Scientist: The target is a bacterial putative pterin-4-alpha-carbinolamine dehydratase: MQTEKYDQAQIQALLVELNQAHSGWHLEEGKITKQFVFADFVTAFGFMSMVALYAEKMDHHPEWFNVYSKVKVQLTTHDVSGISEKDVRLAKHMDACAASLTEA

The starting binder is an antibody Fv: VH: QVQLVQSGAEVKKPGASVKVSCKASGYTFKSFLMHWVRQAPGQGLEWMGRIGTRRGNTKYAPRLQDRVTMTRDTSTSTVYMELSSLRSEDTAVYYCARLSTNLPSYWGQGTTVTVSS VL: DVVMTQSPLSLPVTLGQPASISCKSSQSKNPFDIFVSYNWFQQRPGQSPRRLIYEKILRDSGVPDRFSGSGSGTDFTLKISRVEAEDVGVYYCMQEGIDSITFGQGTRLEIK

Where do they meet?

Colleague: All structures and outcomes here are computed predictions, untested by experiment. Numbering is sequential along each chain. The light chain covers the target's strands, with light Phe35 lying against target Phe65, Asn66, Val67, Lys70 and Lys72. The heavy chain reaches target loop residues Ser23, Ala39, Asp40 and Tyr68, strand residues Lys34 and Gln35, and Thr102 in a helix. This design is our first baseline.

Scientist: Does the mutant with light Phe35Tyr and light Ile57Thr show enhanced affinity over the baseline?

Colleague: No, predicted affinity is greatly diminished. In the baseline, Phe35 in CDR-L1 adds a backbone hydrogen bond with target Gln35 to its packing, and Ile57 in CDR-L2 rests on target His26. The mutant has no reliable pose. Both mutations add polarity to packed surfaces, which may be costly, but their effects can't be separated.

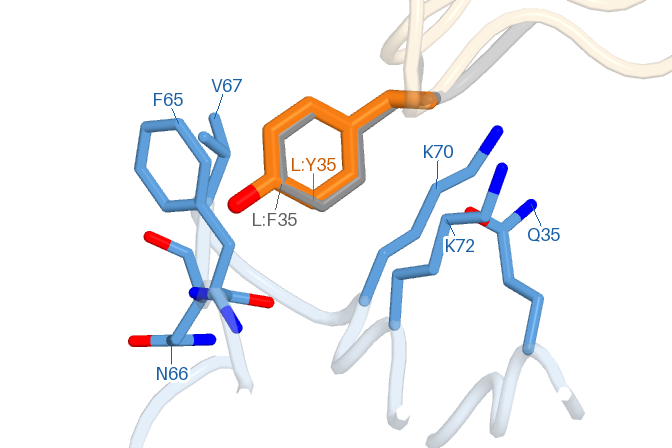
Light Phe35Tyr is shown with the old side chain gray, the new one orange, and target residues including Gln35, Phe65, Val67 and Lys70 blue. Only one of the repeated predictions is pictured each time, with dashes for its possible hydrogen bonds; only those that persist from model to model count as bonds in the text.

Scientist: Suppose someone swaps in heavy Arg54Asp. Is that an upgrade for binding?

Colleague: No, a large predicted downgrade. This CDR-H2 arginine forms a salt bridge with target Asp40. Aspartate would plausibly turn attraction into repulsion, though the mutant can't be placed with confidence.

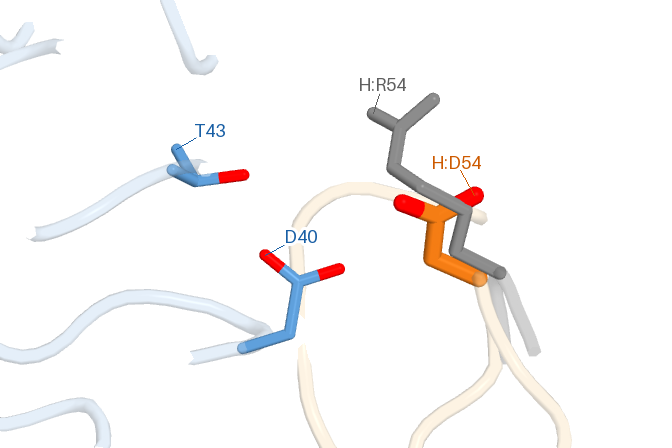
Heavy Arg54Asp is laid onto the baseline pose beside target Asp40 and Thr43.

Scientist: I need a binder at least as good as the baseline. Does heavy Asn102Phe clear that bar?

Colleague: No, it is predicted to fall far short. Asn102 in CDR-H3 lies against target Lys34 and hydrogen bonds to target Ser23 and the Gln35 backbone. The mutant's contacts are uncertain, but phenylalanine is bulkier and its ring cannot replace an amide's hydrogen bonding.

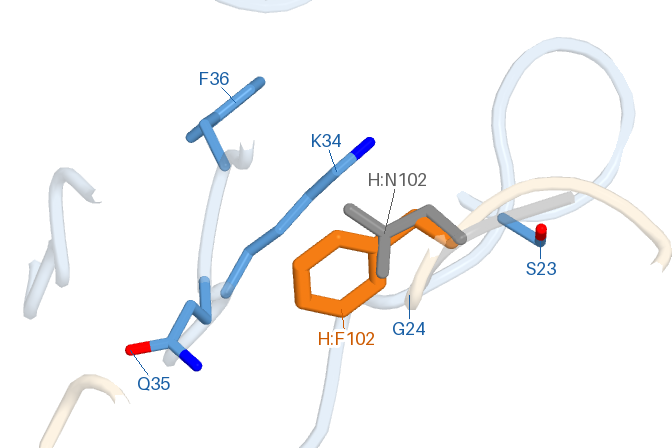
Heavy Asn102Phe is laid onto the baseline pose near target Ser23, Lys34 and Gln35.

Scientist: Does light Leu58His enhance affinity?

Colleague: No, modelled affinity drops sharply. Leu58 in CDR-L2 sits against target Gly24 and His26, and with histidine no dependable arrangement emerges. A flat, polar ring may fit that patch less well than an aliphatic side chain.

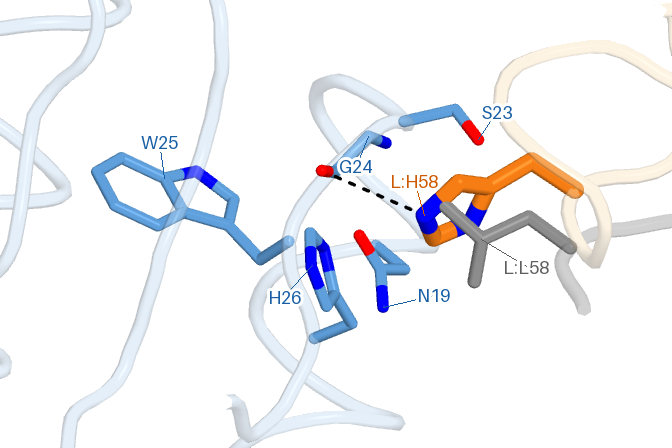
Light Leu58His appears with target Gly24, Trp25 and His26.

Scientist: Would heavy Leu33Ile together with heavy Asn102Glu be an upgrade?

Colleague: No, a severe downgrade in the prediction, with the binding mode unresolved. Leu33 in CDR-H1 touches target Ala39, and isoleucine branches closer to the backbone. Glutamate brings extra length and charge where Asn102 bonds to the target's Gln35 backbone. The earlier phenylalanine result makes heavy 102 a suspect, but either mutation could contribute.

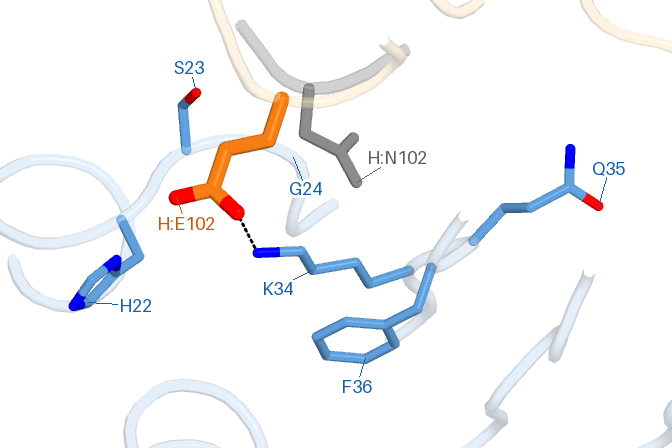
Heavy Asn102Glu is shown near target Ser23, Lys34 and Gln35.

Scientist: Does heavy Leu103Tyr at least match the baseline?

Colleague: Yes, and it is predicted to surpass it. Leucine at this CDR-H3 position has no consistent target contact. Tyrosine lies against target Thr102 and Glu103 and hydrogen bonds to Glu103, while heavy Phe32 also meets Thr102. This hold on the helix apparently outweighs the hydrogen bonds that heavy Asn102 and light Tyr54 lose with target Ser23. The mutant becomes the baseline.

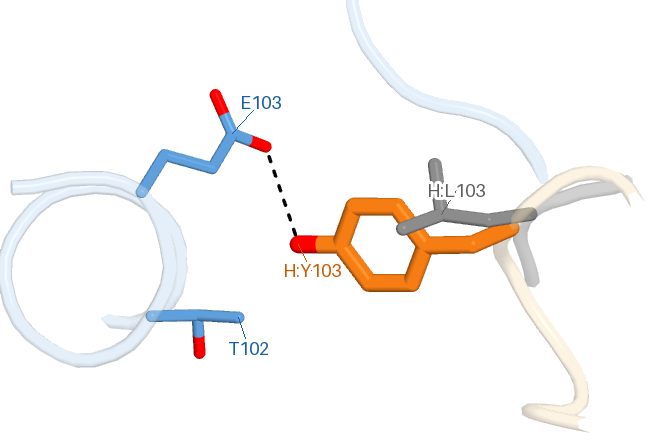
Heavy Leu103Tyr is shown beside target Thr102 and Glu103.

Scientist: Is affinity enhanced by heavy Lys30Arg plus light Glu55Leu?

Colleague: No, it is computed to be much weaker. Lys30 in CDR-H1 only grazes target Ala39, whereas Glu55 in CDR-L2 lies against target His26. Removing a polar partner from that histidine seems the more drastic change, but without a trustworthy pose or separate mutants, the cause stays open.

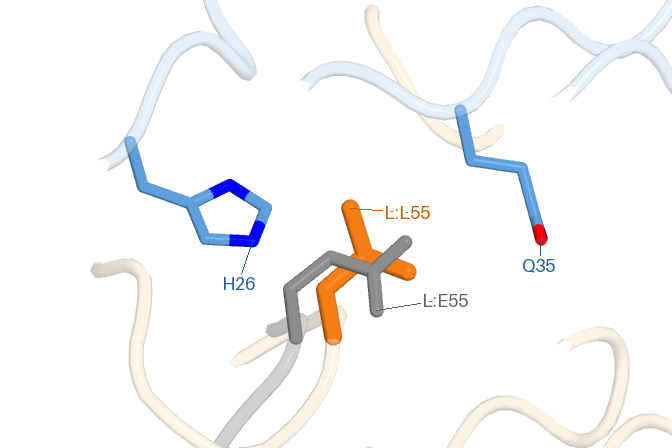
Light Glu55Leu appears with target His26 and Gln35.

Scientist: Suppose heavy Thr101Tyr goes in. Is that an upgrade?

Colleague: No, a predicted downgrade. Threonine in CDR-H3 hardly reaches target Val37, while tyrosine presses against both Val37 and Gln35, and light Tyr54 regains its bond to target Ser23. However, heavy Asn102 loses its packing with target Lys34, and light Phe35 loses backbone hydrogen bonds to target Gln35 and Lys70. The ring seems to disturb more valuable contacts than it adds.

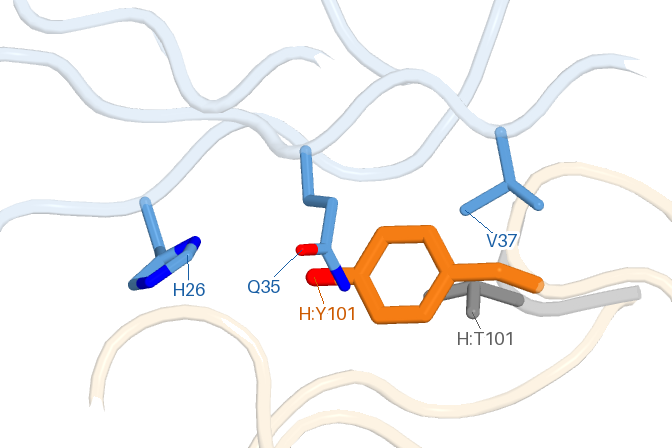
Heavy Thr101Tyr is shown with target His26, Gln35 and Val37.

Scientist: Does light Glu96Asp clear the bar set by the baseline?

Colleague: Yes, its predicted binding exceeds it. Either acid at this CDR-L3 position forms a salt bridge with target Lys70, so the contacts don't explain the gain. Perhaps the shorter side chain gives up less freedom on binding. The mutation joins heavy Tyr103 in the baseline.

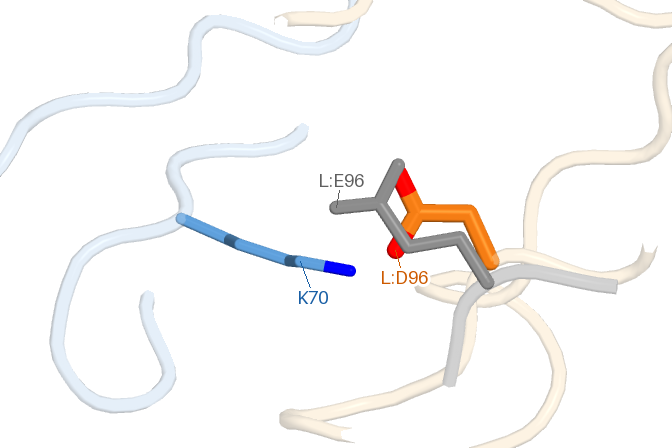
Light Glu96Asp is shown beside target Lys70.

Scientist: Does the heavy Arg54Glu mutant show enhanced affinity?

Colleague: No, expected affinity is far lower, and no convincing pose remains. As with aspartate, an acid replaces the arginine that pairs with target Asp40. Acids of both lengths fare badly, which points to charge more than reach.

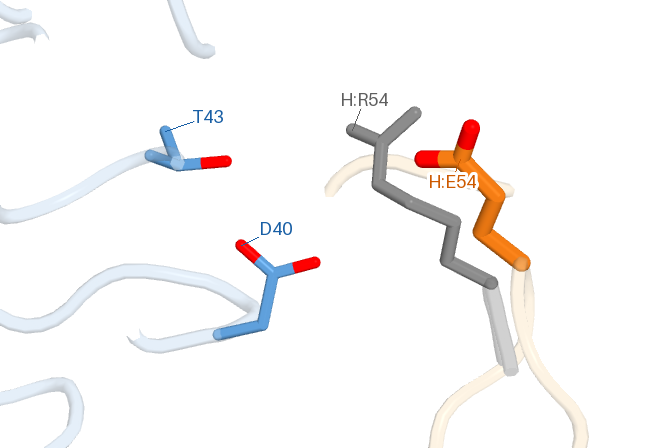
Heavy Arg54Glu appears with target Asp40 and Thr43.

Scientist: Would swapping in heavy Leu33Phe and light Phe32Tyr upgrade binding?

Colleague: Yes, the prediction is an upgrade. Heavy Phe33 keeps leucine's contact with target Ala39 and extends to Ser69, while heavy Asn57 gains a hydrogen bond to the Ala39 backbone. Light Tyr32 in CDR-L1 rests on target Val67, as phenylalanine does. The visible gains are in the heavy chain, but neither mutation appears alone, so the credit stays with the pair. Both enter the baseline.

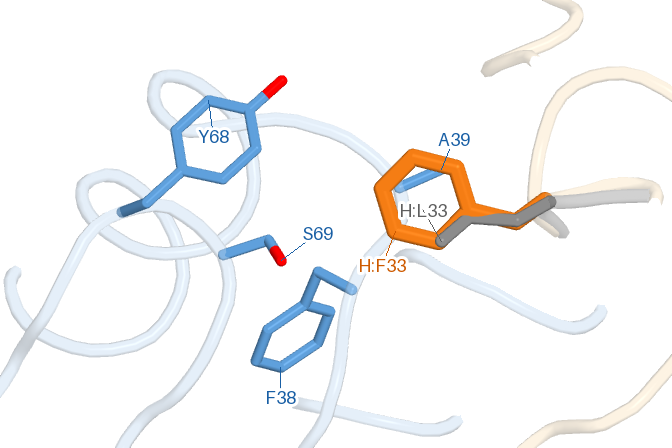
Heavy Leu33Phe is shown among target Phe38, Ala39, Tyr68 and Ser69.

Scientist: Is heavy Lys30Thr at least as good as that baseline?

Colleague: Yes, it roughly matches it in predicted binding. Both side chains merely brush target Ala39, so length and charge seem to matter little here. The baseline keeps lysine.

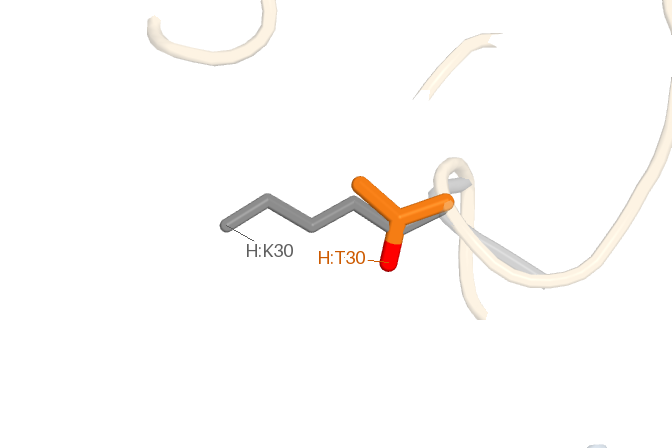
Heavy Lys30Thr is shown with no target residue close enough to draw.

Scientist: Does heavy Phe33His enhance affinity?

Colleague: No, modelled affinity is comparable. Histidine trades packing against target Ala39 and Ser69 for a hydrogen bond to the Ala39 backbone. Heavy Asn57 loses its own bond there, and heavy Arg54 gains one to target Thr43. The exchanges appear to cancel, and Phe33 stays.

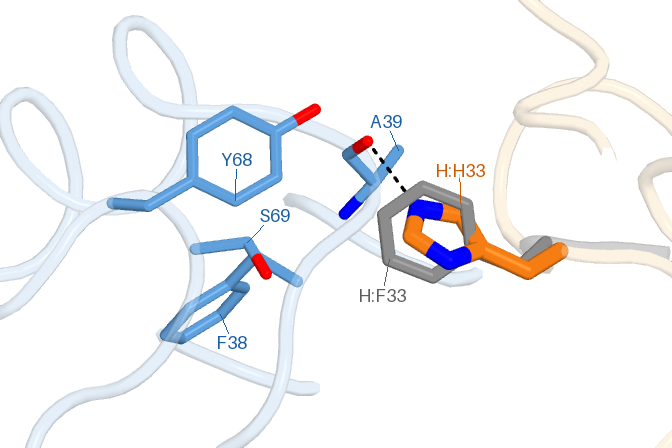
Heavy Phe33His appears among target Phe38, Ala39, Tyr68 and Ser69.

Scientist: Suppose someone introduces heavy Asn102Val. Is that an upgrade?

Colleague: No, a large computed downgrade. Valine still meets target Lys34, and adds contact with Gly24 and a backbone hydrogen bond to Ser23, but the bond to the target's Gln35 backbone disappears. Heavy Phe32 and Tyr103 also lose their packing against target Thr102, and heavy Asn57 its bond to target Ala39. Together with the phenylalanine and glutamate mutants, this suggests that a small, neutral amide helps seat the heavy chain.

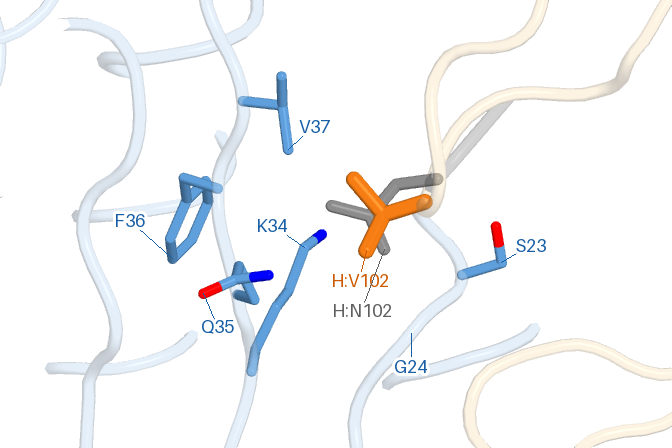
Heavy Asn102Val is shown near target Ser23, Gly24, Lys34 and Gln35.

Scientist: Does light Ile34Asp with light Tyr54His clear the baseline's bar?

Colleague: No, it is predicted to fall short. In CDR-L1, Asp34 keeps the backbone bond to target Lys72 and adds a salt bridge with it, but gives up isoleucine's packing against target Phe65 and sits near the like charge of target Glu28. In the framework, His54 bonds to target Ser23 in place of tyrosine's packing and hydrogen bond at Gly24.

Heavy Asn102 gains contact with target Ser23, but links from heavy Phe33, heavy Asn57 and light Leu58 to target Ser69, Ala39 and His26, respectively, are lost. The new contacts apparently don't compensate, though neither mutation can be singled out.

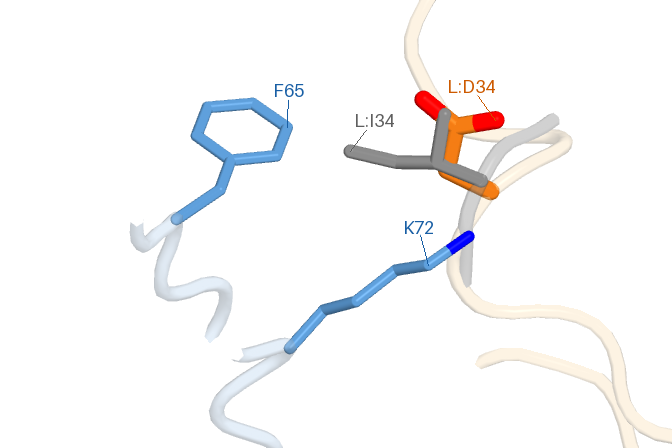
Light Ile34Asp is shown with target Phe65 and Lys72.

Scientist: Which design ranks best overall?

Colleague: The one carrying heavy Leu33Phe and Leu103Tyr with light Phe32Tyr and Glu96Asp. It is predicted to bind far better than the start, with a confidently modelled interface.

Its sequence is: VH: QVQLVQSGAEVKKPGASVKVSCKASGYTFKSFFMHWVRQAPGQGLEWMGRIGTRRGNTKYAPRLQDRVTMTRDTSTSTVYMELSSLRSEDTAVYYCARLSTNYPSYWGQGTTVTVSS VL: DVVMTQSPLSLPVTLGQPASISCKSSQSKNPYDIFVSYNWFQQRPGQSPRRLIYEKILRDSGVPDRFSGSGSGTDFTLKISRVEAEDVGVYYCMQDGIDSITFGQGTRLEIK

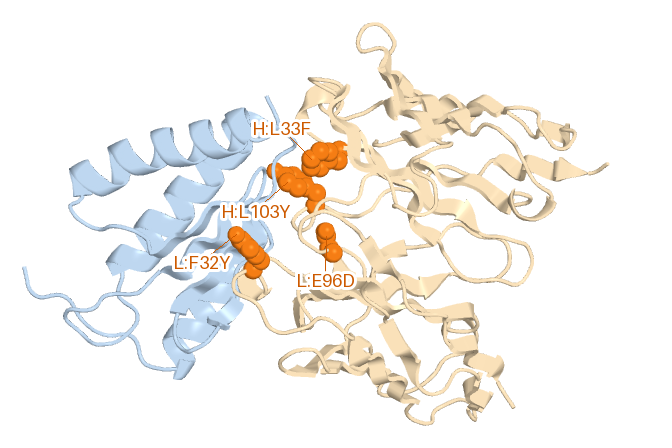
The whole final complex has the target pale blue, the binder pale orange, and side chains that differ from the start as orange spheres.

Scientist: So what does this target want from a binder?

Colleague: On the light chain, the predictions favor hydrophobic Ile34 and Phe35 over the target's strands and Tyr54 against target Gly24, although that evidence comes from paired mutations. They also favor aliphatic Leu58 against target Gly24 and His26, and a short acid at light 96 facing target Lys70.

On the heavy chain, they favor asparagine at 102 for the target's Gln35 backbone and tyrosine at 103 for its helix. Phenylalanine and histidine serve about equally at heavy 33, both in designs with light Tyr32, while heavy 30 accepts lysine or threonine. Arginine is preferred to either acid at heavy 54, although in the final model it is heavy Arg55 that contacts target Asp40.

The predictions argue against acids at heavy 54, replacing the amide at heavy 102, and a bulky ring at heavy 101. They also discourage adding packing or a salt bridge at the expense of the backbone hydrogen bonds and hydrophobic contacts already in place.